# A minibinder at the helical surface of N-formylglutamate amidohydrolase

The starting design was a helical minibinder of 79 residues, set against a mostly helical patch of N-formylglutamate amidohydrolase from Marinilabiliaceae.

Starting design: MNPGQRDLAEFLKGFRARLDPGEEPFVRDLILVSIEAAERGNVDRARRLYLQLELYMSLYPEDIRRLREAYERFARASQ

Target, possibly one domain of the full protein: MVKLFLSCEHGGHQLPPHYQHLFVGSREVLESHRGWDIGALPLFHALNRLPVHFSLYSEVSRLLVDLNRSLHKRSLFSDYTKGLSDEMKRKILNEFYFPFRSTFAKKVEEVVDNKHEVFHVSVHSFTPILNGEVRNADIGLLFNPSHAREKEMALKWKAVLNEKCPYLKVRFNYPYLGKTDGHVAPLRQIFGKAYSGIELEMNNKHAEKVKVMNDILLSYRILIDSM

The two are predicted to dock like this:
């Protein structure tokens, strides 16, 4: 049986009061696409109208600690936090990173230990222009092409989106590769064939467009009904 | 419990006892369920939990080698 999981790692740009001093004069950056995935949390909530097995989101700014990066990555901490002592970094990890990652992995473990499959959608958004480069897509479906189940699901989902939402340009592994580091990558390694994860990337030009989010929800409903 | 199950469980109990209770609550909880899996001989679950611990143990490089050795003995004994 396939159990449905949702996550949204960068759903807000909040800072706890005791870390706000690290970001003095940086409100504009925190509120920009550098501080969070604009529009991703509303999209996550739209998908979460369906009775998924488990869902988890965070509104803590990625500039404090990036929940979509592994512990060994340089970009785990931003320019605002990378200079902190190891003790302070470990405190941030215990407050935000480990609760998120461990809670999610524990739920996946329970499902896999009971001999069920997991289909995980990690909800993200991307800026339409980055470093002067226009990103020509409305939706990215990020998956590992060497993972047969993820490839199957990504192909089916794109077909549904093309049929039901022809006004949306859907691309595979754009603007980022689905096989690279993120929350999904270690779950693939740990759980093998029992786990499939797709990162859903919405162009944040659609961040306030309820119709686009409802159409993505319809496509997700059709996809999971075919499972 | 076979010697591999005992060795892994004993290492994990010792490692957990060395962790600061206030600083590492989620790693400590992961270790508790790992001890349970090792004691029950649930090889598939113990393997998945070991892989999760290995990711966290990037913060504890001195202990990662010992954990790996204890897990390998457990895995061989469970074949």
């Amino acid at each position: 049986m396939v159990k449905l999981f949702l996550s949204c790692e960068h759903g807000g740009h909040q800072l706890p009061p005791h870390y706000q001093h690290l970001f003095v004069g940086s409100r504009e950056v925190l509120e920009s696409h550098r501080g969070w995935d604009i529009g991703a949390l509303p999209l996550f909530h739209a998908l979460n109208r369906l009775p998924v097995h488990f869902s988890l989101y965070s509104e803590v700014s990625r500039l404090l600690v990036d929940l979509n990066r592994s512990l060994h990555k340089r970009s785990l901490f931003s320019d605002y936090t990378k200079g902190l002592s190891d003790e302070m970094k470990r405190k941030i990890l215990n407050e935000f990173y480990f609760p998120f990652r461990s809670t999610f992995a524990k739920k996946v473990e329970e499902v896999v230990d009971n001999k069920h499959e997991v289909f995980h959608v990690s909800v993200h958004s991307f800026t339409p222009i980055l470093n002067g480069e226009v990103r020509n897509a409305d939706i990215g479906l990020l998956f590992n092409p060497s993972h047969a189940r993820e490839k199957e699901m990504a192909l089916k989902w794109k077909a549904v989106l093309n049929e039901k939402c022809p006004y949306l340009k859907v691309r595979f592994n754009y603007p980022y590769l689905g096989k690279t580091d993120g929350h999904v990558a270690p779950l693939r390694q740990i759980f093998g064939k029992a786990y499939s994860g797709i990162e859903l990337e919405m162009n944040n030009k659609h961040a306030e467009k309820v119709k686009v989010m409802n159409d993505i929800l319809l496509s997700y409903r059709i996809l999971i009904d075919s499972m | 419990m076979n010697p591999g199950q005992r060795d892994l469980a004993e290492f994990l109990k010792g490692f957990r006892a060395r962790l600061d209770p206030g600083e590492e609550p989620f790693v400590r909880d992961l270790i508790l369920v790992s001890i349970e899996a090792a004691e029950r001989g649930n090889v598939d679950r113990a393997r998945r939990l070991y892989l999760q611990l290995e990711l966290y143990m990037s913060l504890y490089p001195e202990d990662i080698r010992r954990l790996r050795e204890a897990y390998e003995r457990f895995a061989r004994a469970s074949q």

The binder's third helix supplied most of the interface. At one end, its Arg45 and Arg48 met the target's acidic Glu109 and Asp113. In the middle, its Leu51 and Gln52 rested on target Ile190. At the other end, its Tyr56 and Leu59 joined Phe26, from the second helix, around target Phe98. Nearby, a binder loop carrying Glu23 and Glu24 reached target Asn94 and Arg90.

Each variant was made from the best design so far, called the parent, and compared with it. All structures, and all judgments of whether binding rose, fell or held, were computed rather than measured.

## The two ends of the third helix

The E23I/Y56P/L59A variant seemed, by prediction, to bind far less strongly than the parent. In the parent, Tyr56 and Leu59 lay against target Phe98, Tyr56 hydrogen-bonded to target Ser102, and Glu23 made a backbone hydrogen bond to target Asn94. The variant could not be placed reliably. Proline lacks the backbone NH that a helix needs, and alanine covers much less surface than leucine, so this end of the interface probably suffered twice, though no single substitution could be blamed.

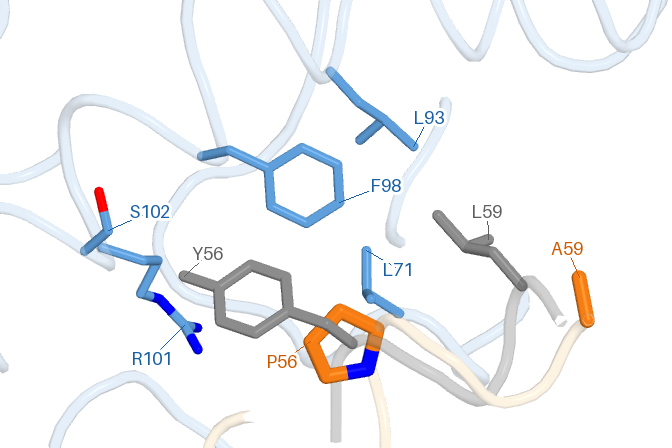
Y56P and L59A near target Leu93, Phe98 and Ser102, with old side chains in gray, new ones in orange and target residues in blue. These views use one predicted model apiece and draw its polar contacts as dashes; the text follows the consensus of the predictions, so the two can differ.

R45A/R48H rendered the modelled binder far less sticky toward the target. Both arginines had formed salt bridges with target Glu109, and Arg48 also paired with target Asp113 while lying against Val112, Ile190 and Phe191. Arginine suits such a mixed surface because it carries a charge on a long, partly nonpolar stem. No dependable binding mode emerged, plausibly because alanine and the mostly neutral histidine offered neither the charge nor the reach.

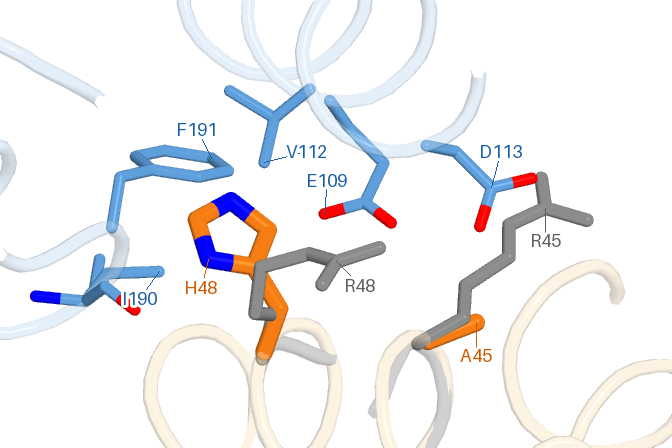
R45A and R48H, laid onto the parent's pose, beside target Glu109, Val112, Asp113, Ile190 and Phe191.

With Y60L, the binder was predicted to grip the target about as well as before. Tyr60, in the loop after the third helix, had only grazed target Arg90, and leucine found no lasting contact. Packing between binder Arg48 and target Glu109, and between binder Leu59 and target Phe98, also lapsed without evident cost. The parent was kept.

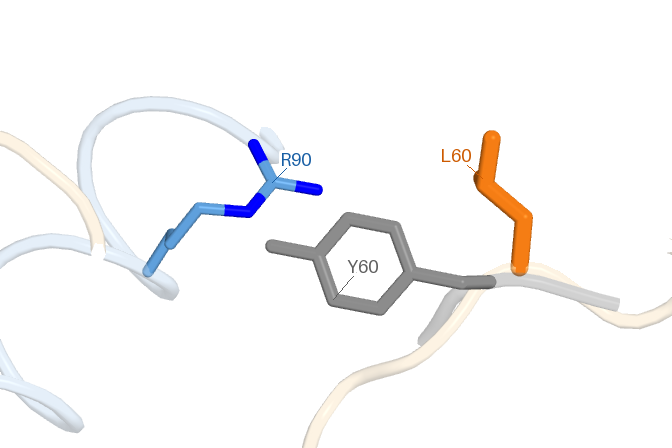
Y60L beside target Arg90.

## The salt bridges and the middle of the interface

With E24D/D29S/R45K, the computed affinity fell. Binder Glu24 had paired with target Arg90 and binder Arg45 with target Glu109, while Asp29 had no steady partner on the target. Both salt-bridging positions kept their charge but became shorter, and the second helix lost an acid. The variant's placement was uncertain, so its contacts could not show which change mattered.

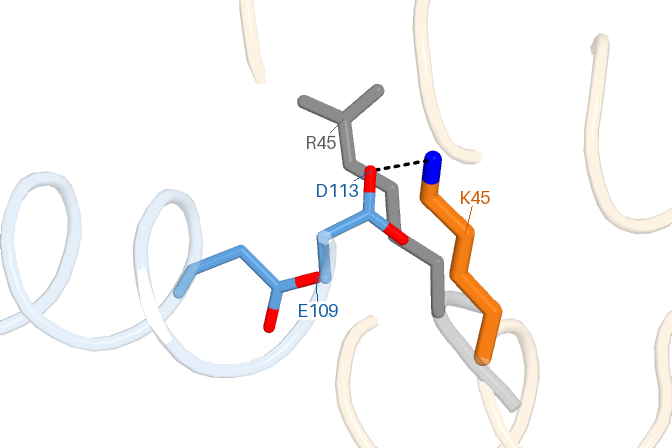
R45K facing target Glu109 and Asp113.

Set against the parent, the Q52P variant was predicted to bind far more weakly. Gln52 had leaned on target Ile190 from the middle of the third helix, and the variant had no trustworthy fit. The likely cause went beyond one lost contact: a proline here could kink the helix that presented most of the binding side chains.

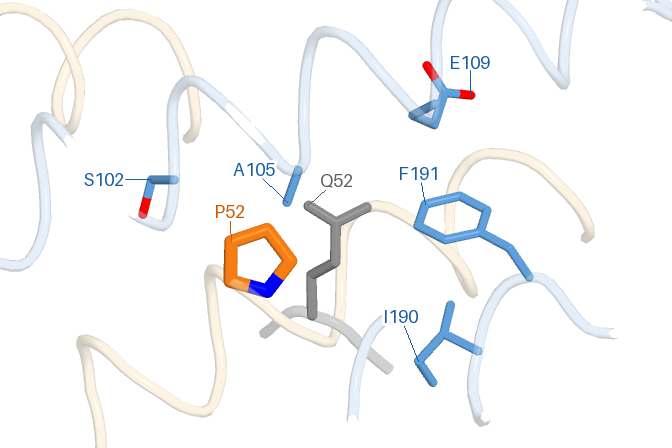
Q52P among target Ser102, Ala105, Glu109, Ile190 and Phe191.

Once E24D/F74Y was made, binding was expected to be better. Asp24 kept the salt bridge to target Arg90 with a side chain one carbon shorter, and position 74, in the binder's fourth helix, had no steady target contact before or after. The contacts therefore did not explain the gain. A shorter acid may give up less freedom on pairing, or tyrosine may have helped the binder's fold. This variant became the parent.

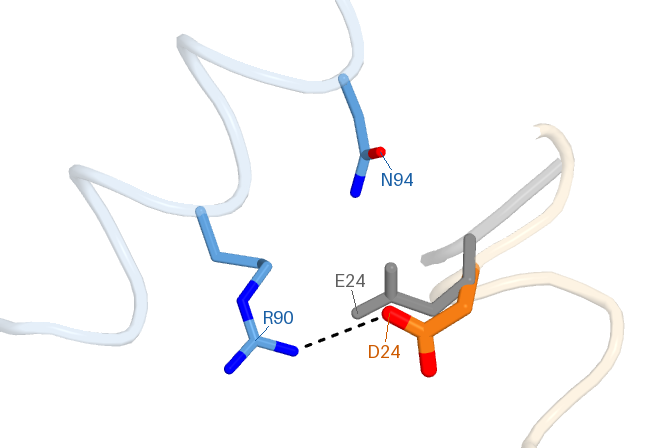
E24D beside target Arg90 and Asn94.

The R48K/L55M/L59I variant appeared in the prediction to bind far less strongly than its parent. Arg48 had spanned the target's acidic pair and the nonpolar residues beside it, Leu55 had touched target Pro186, and Leu59 had lain against target Arg90 and Phe98. No convincing complex was found. The substitutions look conservative, but lysine lacks the broad guanidinium group that helps arginine engage two acids, and isoleucine branches closer to the backbone than leucine. Either difference, or the more flexible methionine, could have spoiled the fit.

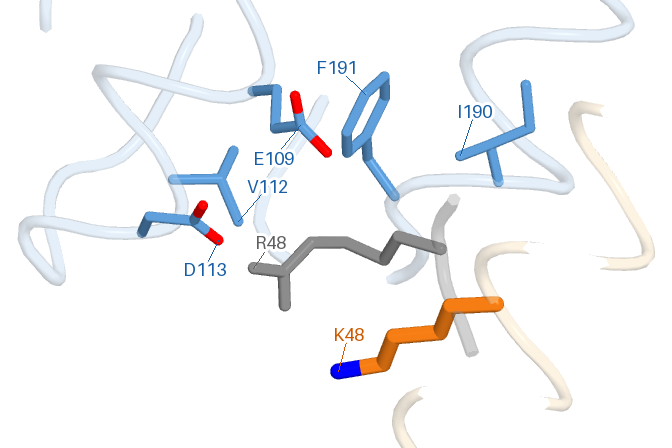
R48K among target Glu109, Val112, Asp113, Ile190 and Phe191.

E23S/L49F/L55Q made the binder stickier in the prediction, and all three substitutions were carried forward. Ser23 kept the backbone hydrogen bond to target Asn94, and Gln55 stayed against target Pro186. Phe49 reached target Glu109, whereas Leu49 had made no steady contact. Farther along, binder Ser58 met target His72 and binder Leu59 met target Leu93.

In exchange, the hydrogen bonds from binder Asn42 to target Asp113 and from binder Gln52 to target Glu109 disappeared, as did the packing of binder Arg45 against that glutamate. New packing at both ends of the helix may have outweighed these losses, but the credit belonged to the set.

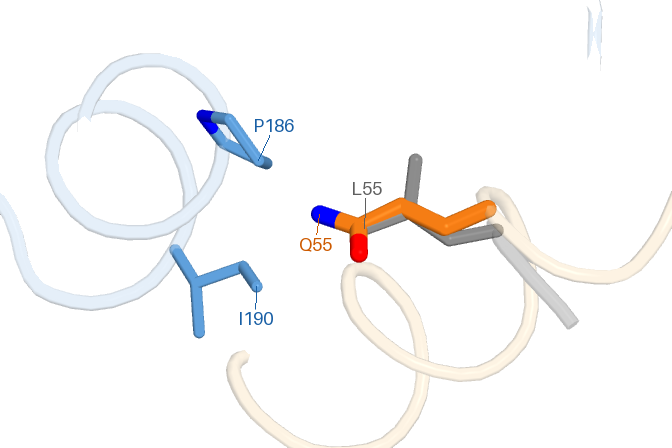
L55Q beside target Pro186 and Ile190.

## Around target Phe98 and Asn94

With R47N/F49I/Y56E, the modelled binder gripped the target far worse. Arg47 had only brushed target Gln189 and Ile190, but Phe49 had covered target Glu109 and Tyr56 had engaged target Phe98 and Ser102. The variant's position could not be established. Two aromatic rings went at once, and putting a charged glutamate beside the target's nonpolar Phe98 was plausibly costly.

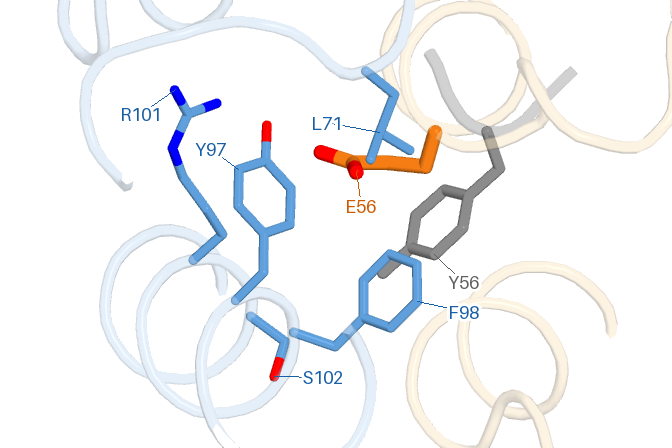
Y56E near target Leu71, Tyr97, Phe98, Arg101 and Ser102.

With F26L alone, the predicted affinity fell steeply. Phe26 had rested against target Asn94, Phe98 and Pro99. Leucine kept the latter two and touched target Ser102 in place of Asn94. The effects spread: binder Ser23 lost its bond to target Asn94, binder Tyr56 its bond to target Ser102, and binder Ser58 its contact with target His72. Being hydrophobic was apparently not enough here, and the broad, flat ring may have set how this whole end of the binder sat.

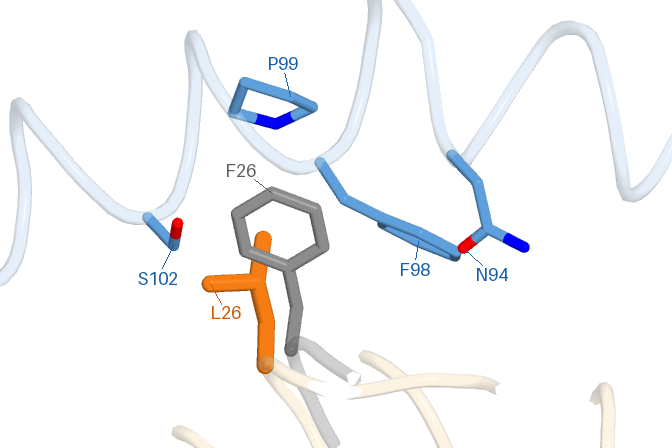
F26L against target Asn94, Phe98, Pro99 and Ser102.

Compared with the parent, the P25K variant was computed to bind more tightly, and it became the new parent. Pro25 had touched target Asn94, whereas lysine had no steady partner, and binder Tyr56 lost its hydrogen bond to target Ser102. These contacts did not account for the gain, which might have come from a freer backbone near the start of the second helix. The result also suggested that the Tyr56 hydrogen bond was dispensable.

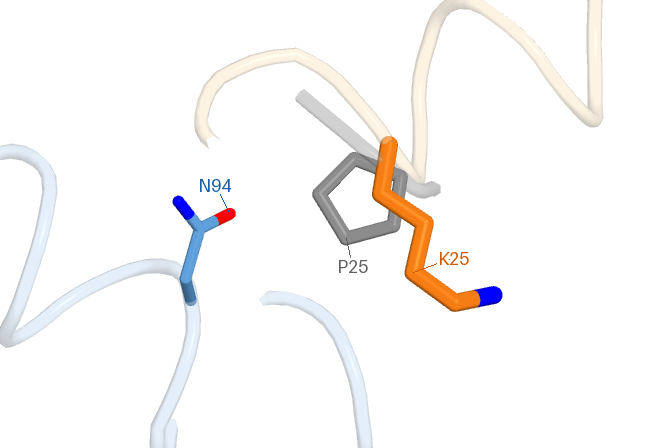
P25K beside target Asn94.

After R47Y/F49W/Y56H, binding was expected to be far poorer. In the parent, Arg47 skimmed target Gln189 and Ile190, Phe49 lay on target Glu109, and Tyr56 lay on target Phe98. All three replacements had rings, yet no reliable arrangement resulted. Tryptophan may have been too bulky, or histidine too small and polar for its nonpolar neighbor, but the effects could not be separated.

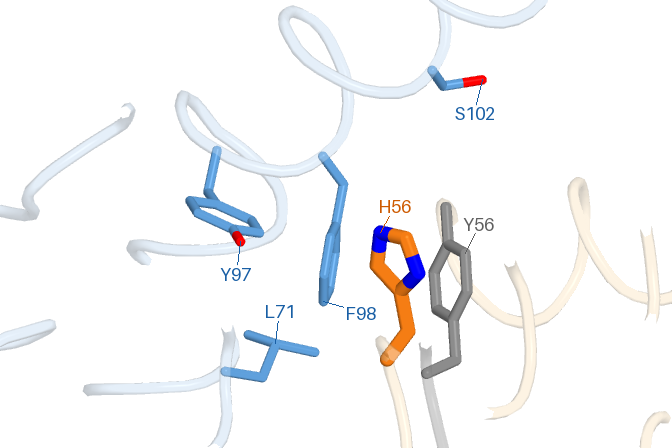
Y56H near target Leu71, Tyr97, Phe98 and Ser102.

## From the target's acidic pair to its His72 loop

The R45K variant seemed, as modelled, to bind about as strongly as the parent, which was retained. Arg45 had formed salt bridges with target Glu109 and Asp113, while lysine kept its packing and salt bridge with Asp113 alone. One well-placed charge pair apparently sufficed here. In hindsight, this cast suspicion on D29S in E24D/D29S/R45K, although that variant had a different parent.

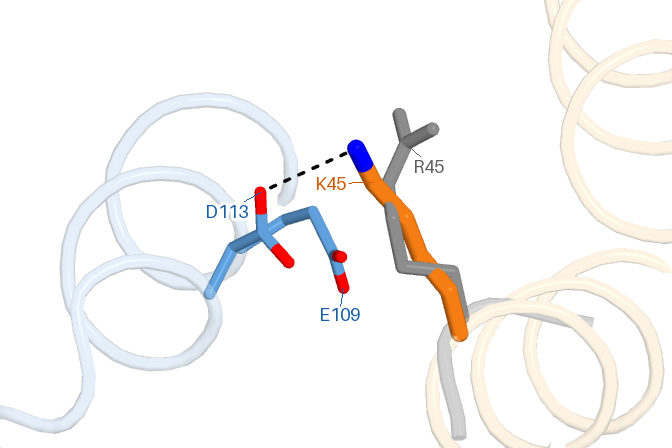
R45K beside target Glu109 and Asp113.

S23G/Y56N/S58E left the binder far less sticky by prediction. Ser23 had made a backbone hydrogen bond to target Asn94, Tyr56 had covered target Phe98, and Ser58 had touched target His72. The new contacts could not be read with confidence. Glycine may have loosened the loop, asparagine offered little nonpolar surface, and glutamate may have crowded the target's histidine.

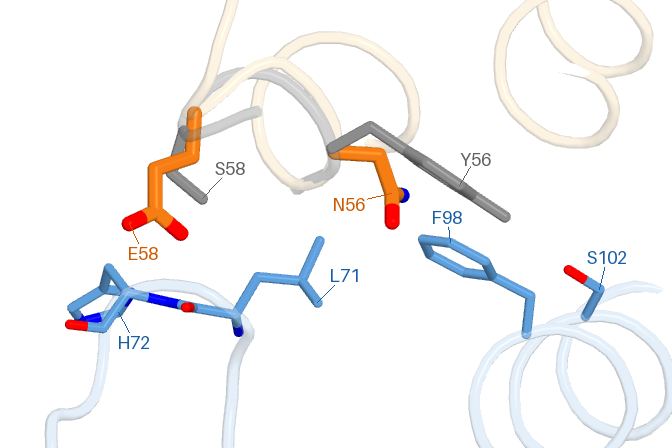
Y56N and S58E near target Leu71, His72, Phe98 and Ser102.

With F49Q/L59F, the binder's predicted grip was far worse. Gln49 hydrogen-bonded to target Glu109 where the ring had packed. Phe59 kept the leucine's contacts with target Leu71 and Arg90 but exchanged Phe98 for Leu93. Binder Arg47 gained a hydrogen bond to the backbone of target Ile190, and binder Leu51 reached target Gln189.

Meanwhile, binder Arg45 lost its salt bridge to target Glu109 and its packing against Asp113, and binder Arg48 stopped packing against target Glu109. The helix may have shifted, acquiring new contacts at the expense of more valuable ones.

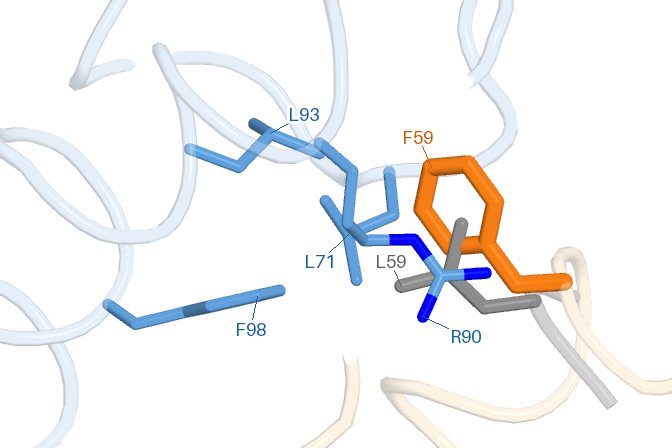
L59F among target Leu71, Arg90, Leu93 and Phe98.

With A17S/R45K, the computed affinity stayed about where it was, and the parent was kept. Position 17, in the binder's first helix, made no steady target contact as either residue. Lys45 again paired with target Asp113 and gave up Glu109, supporting the idea that this position accepted either positive side chain.

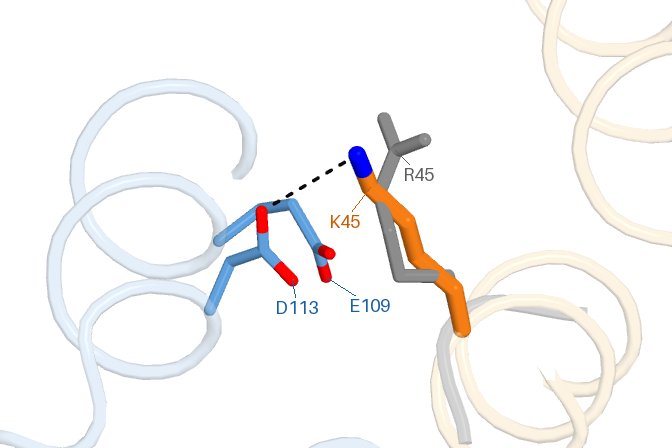
R45K near target Glu109 and Asp113.

## The interface as a whole

The best design was the one produced by P25K, carrying E23S/E24D/P25K/L49F/L55Q/F74Y relative to the start. It was predicted to bind far better than the starting design, and its interface was modelled with confidence.

Final design: MNPGQRDLAEFLKGFRARLDPGSDKFVRDLILVSIEAAERGNVDRARRFYLQLEQYMSLYPEDIRRLREAYERYARASQ

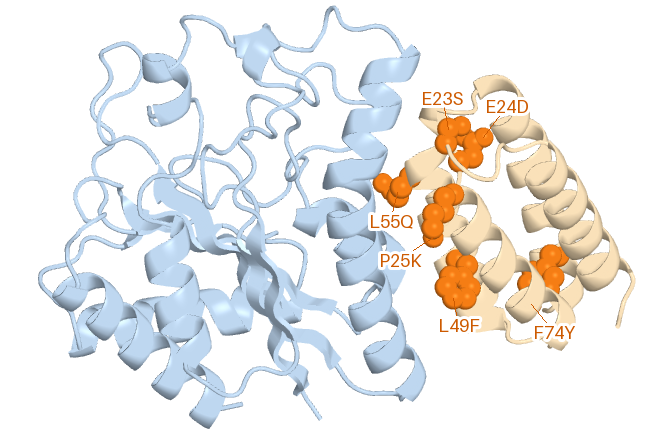
The final complex, with the target in pale blue, the binder in pale orange and side chains that differ from the start as orange spheres.

The predictions favored an unbroken binder helix linking two regions of the target. Around target Phe98, they favored phenylalanine at binder position 26, tyrosine at 56 and leucine at 59. The evidence was most direct for Phe26. Every replacement of Tyr56 or Leu59 also came with a large predicted loss, but always alongside other substitutions. At target Glu109 and Asp113, the predictions favored arginine at binder position 48 and phenylalanine at 49, again judged from combined changes, and either arginine or lysine at 45.

Between these regions, binder Leu51, Gln52 and Gln55 covered target Ile190 and Pro186 with uncharged side chains. At the edge, an acid at binder position 24 paired with target Arg90, and lysine was preferred to proline at 25. The predictions argued against proline within the third helix, smaller or more polar side chains facing target Phe98, and removal of the positive charges opposite the target's acidic pair.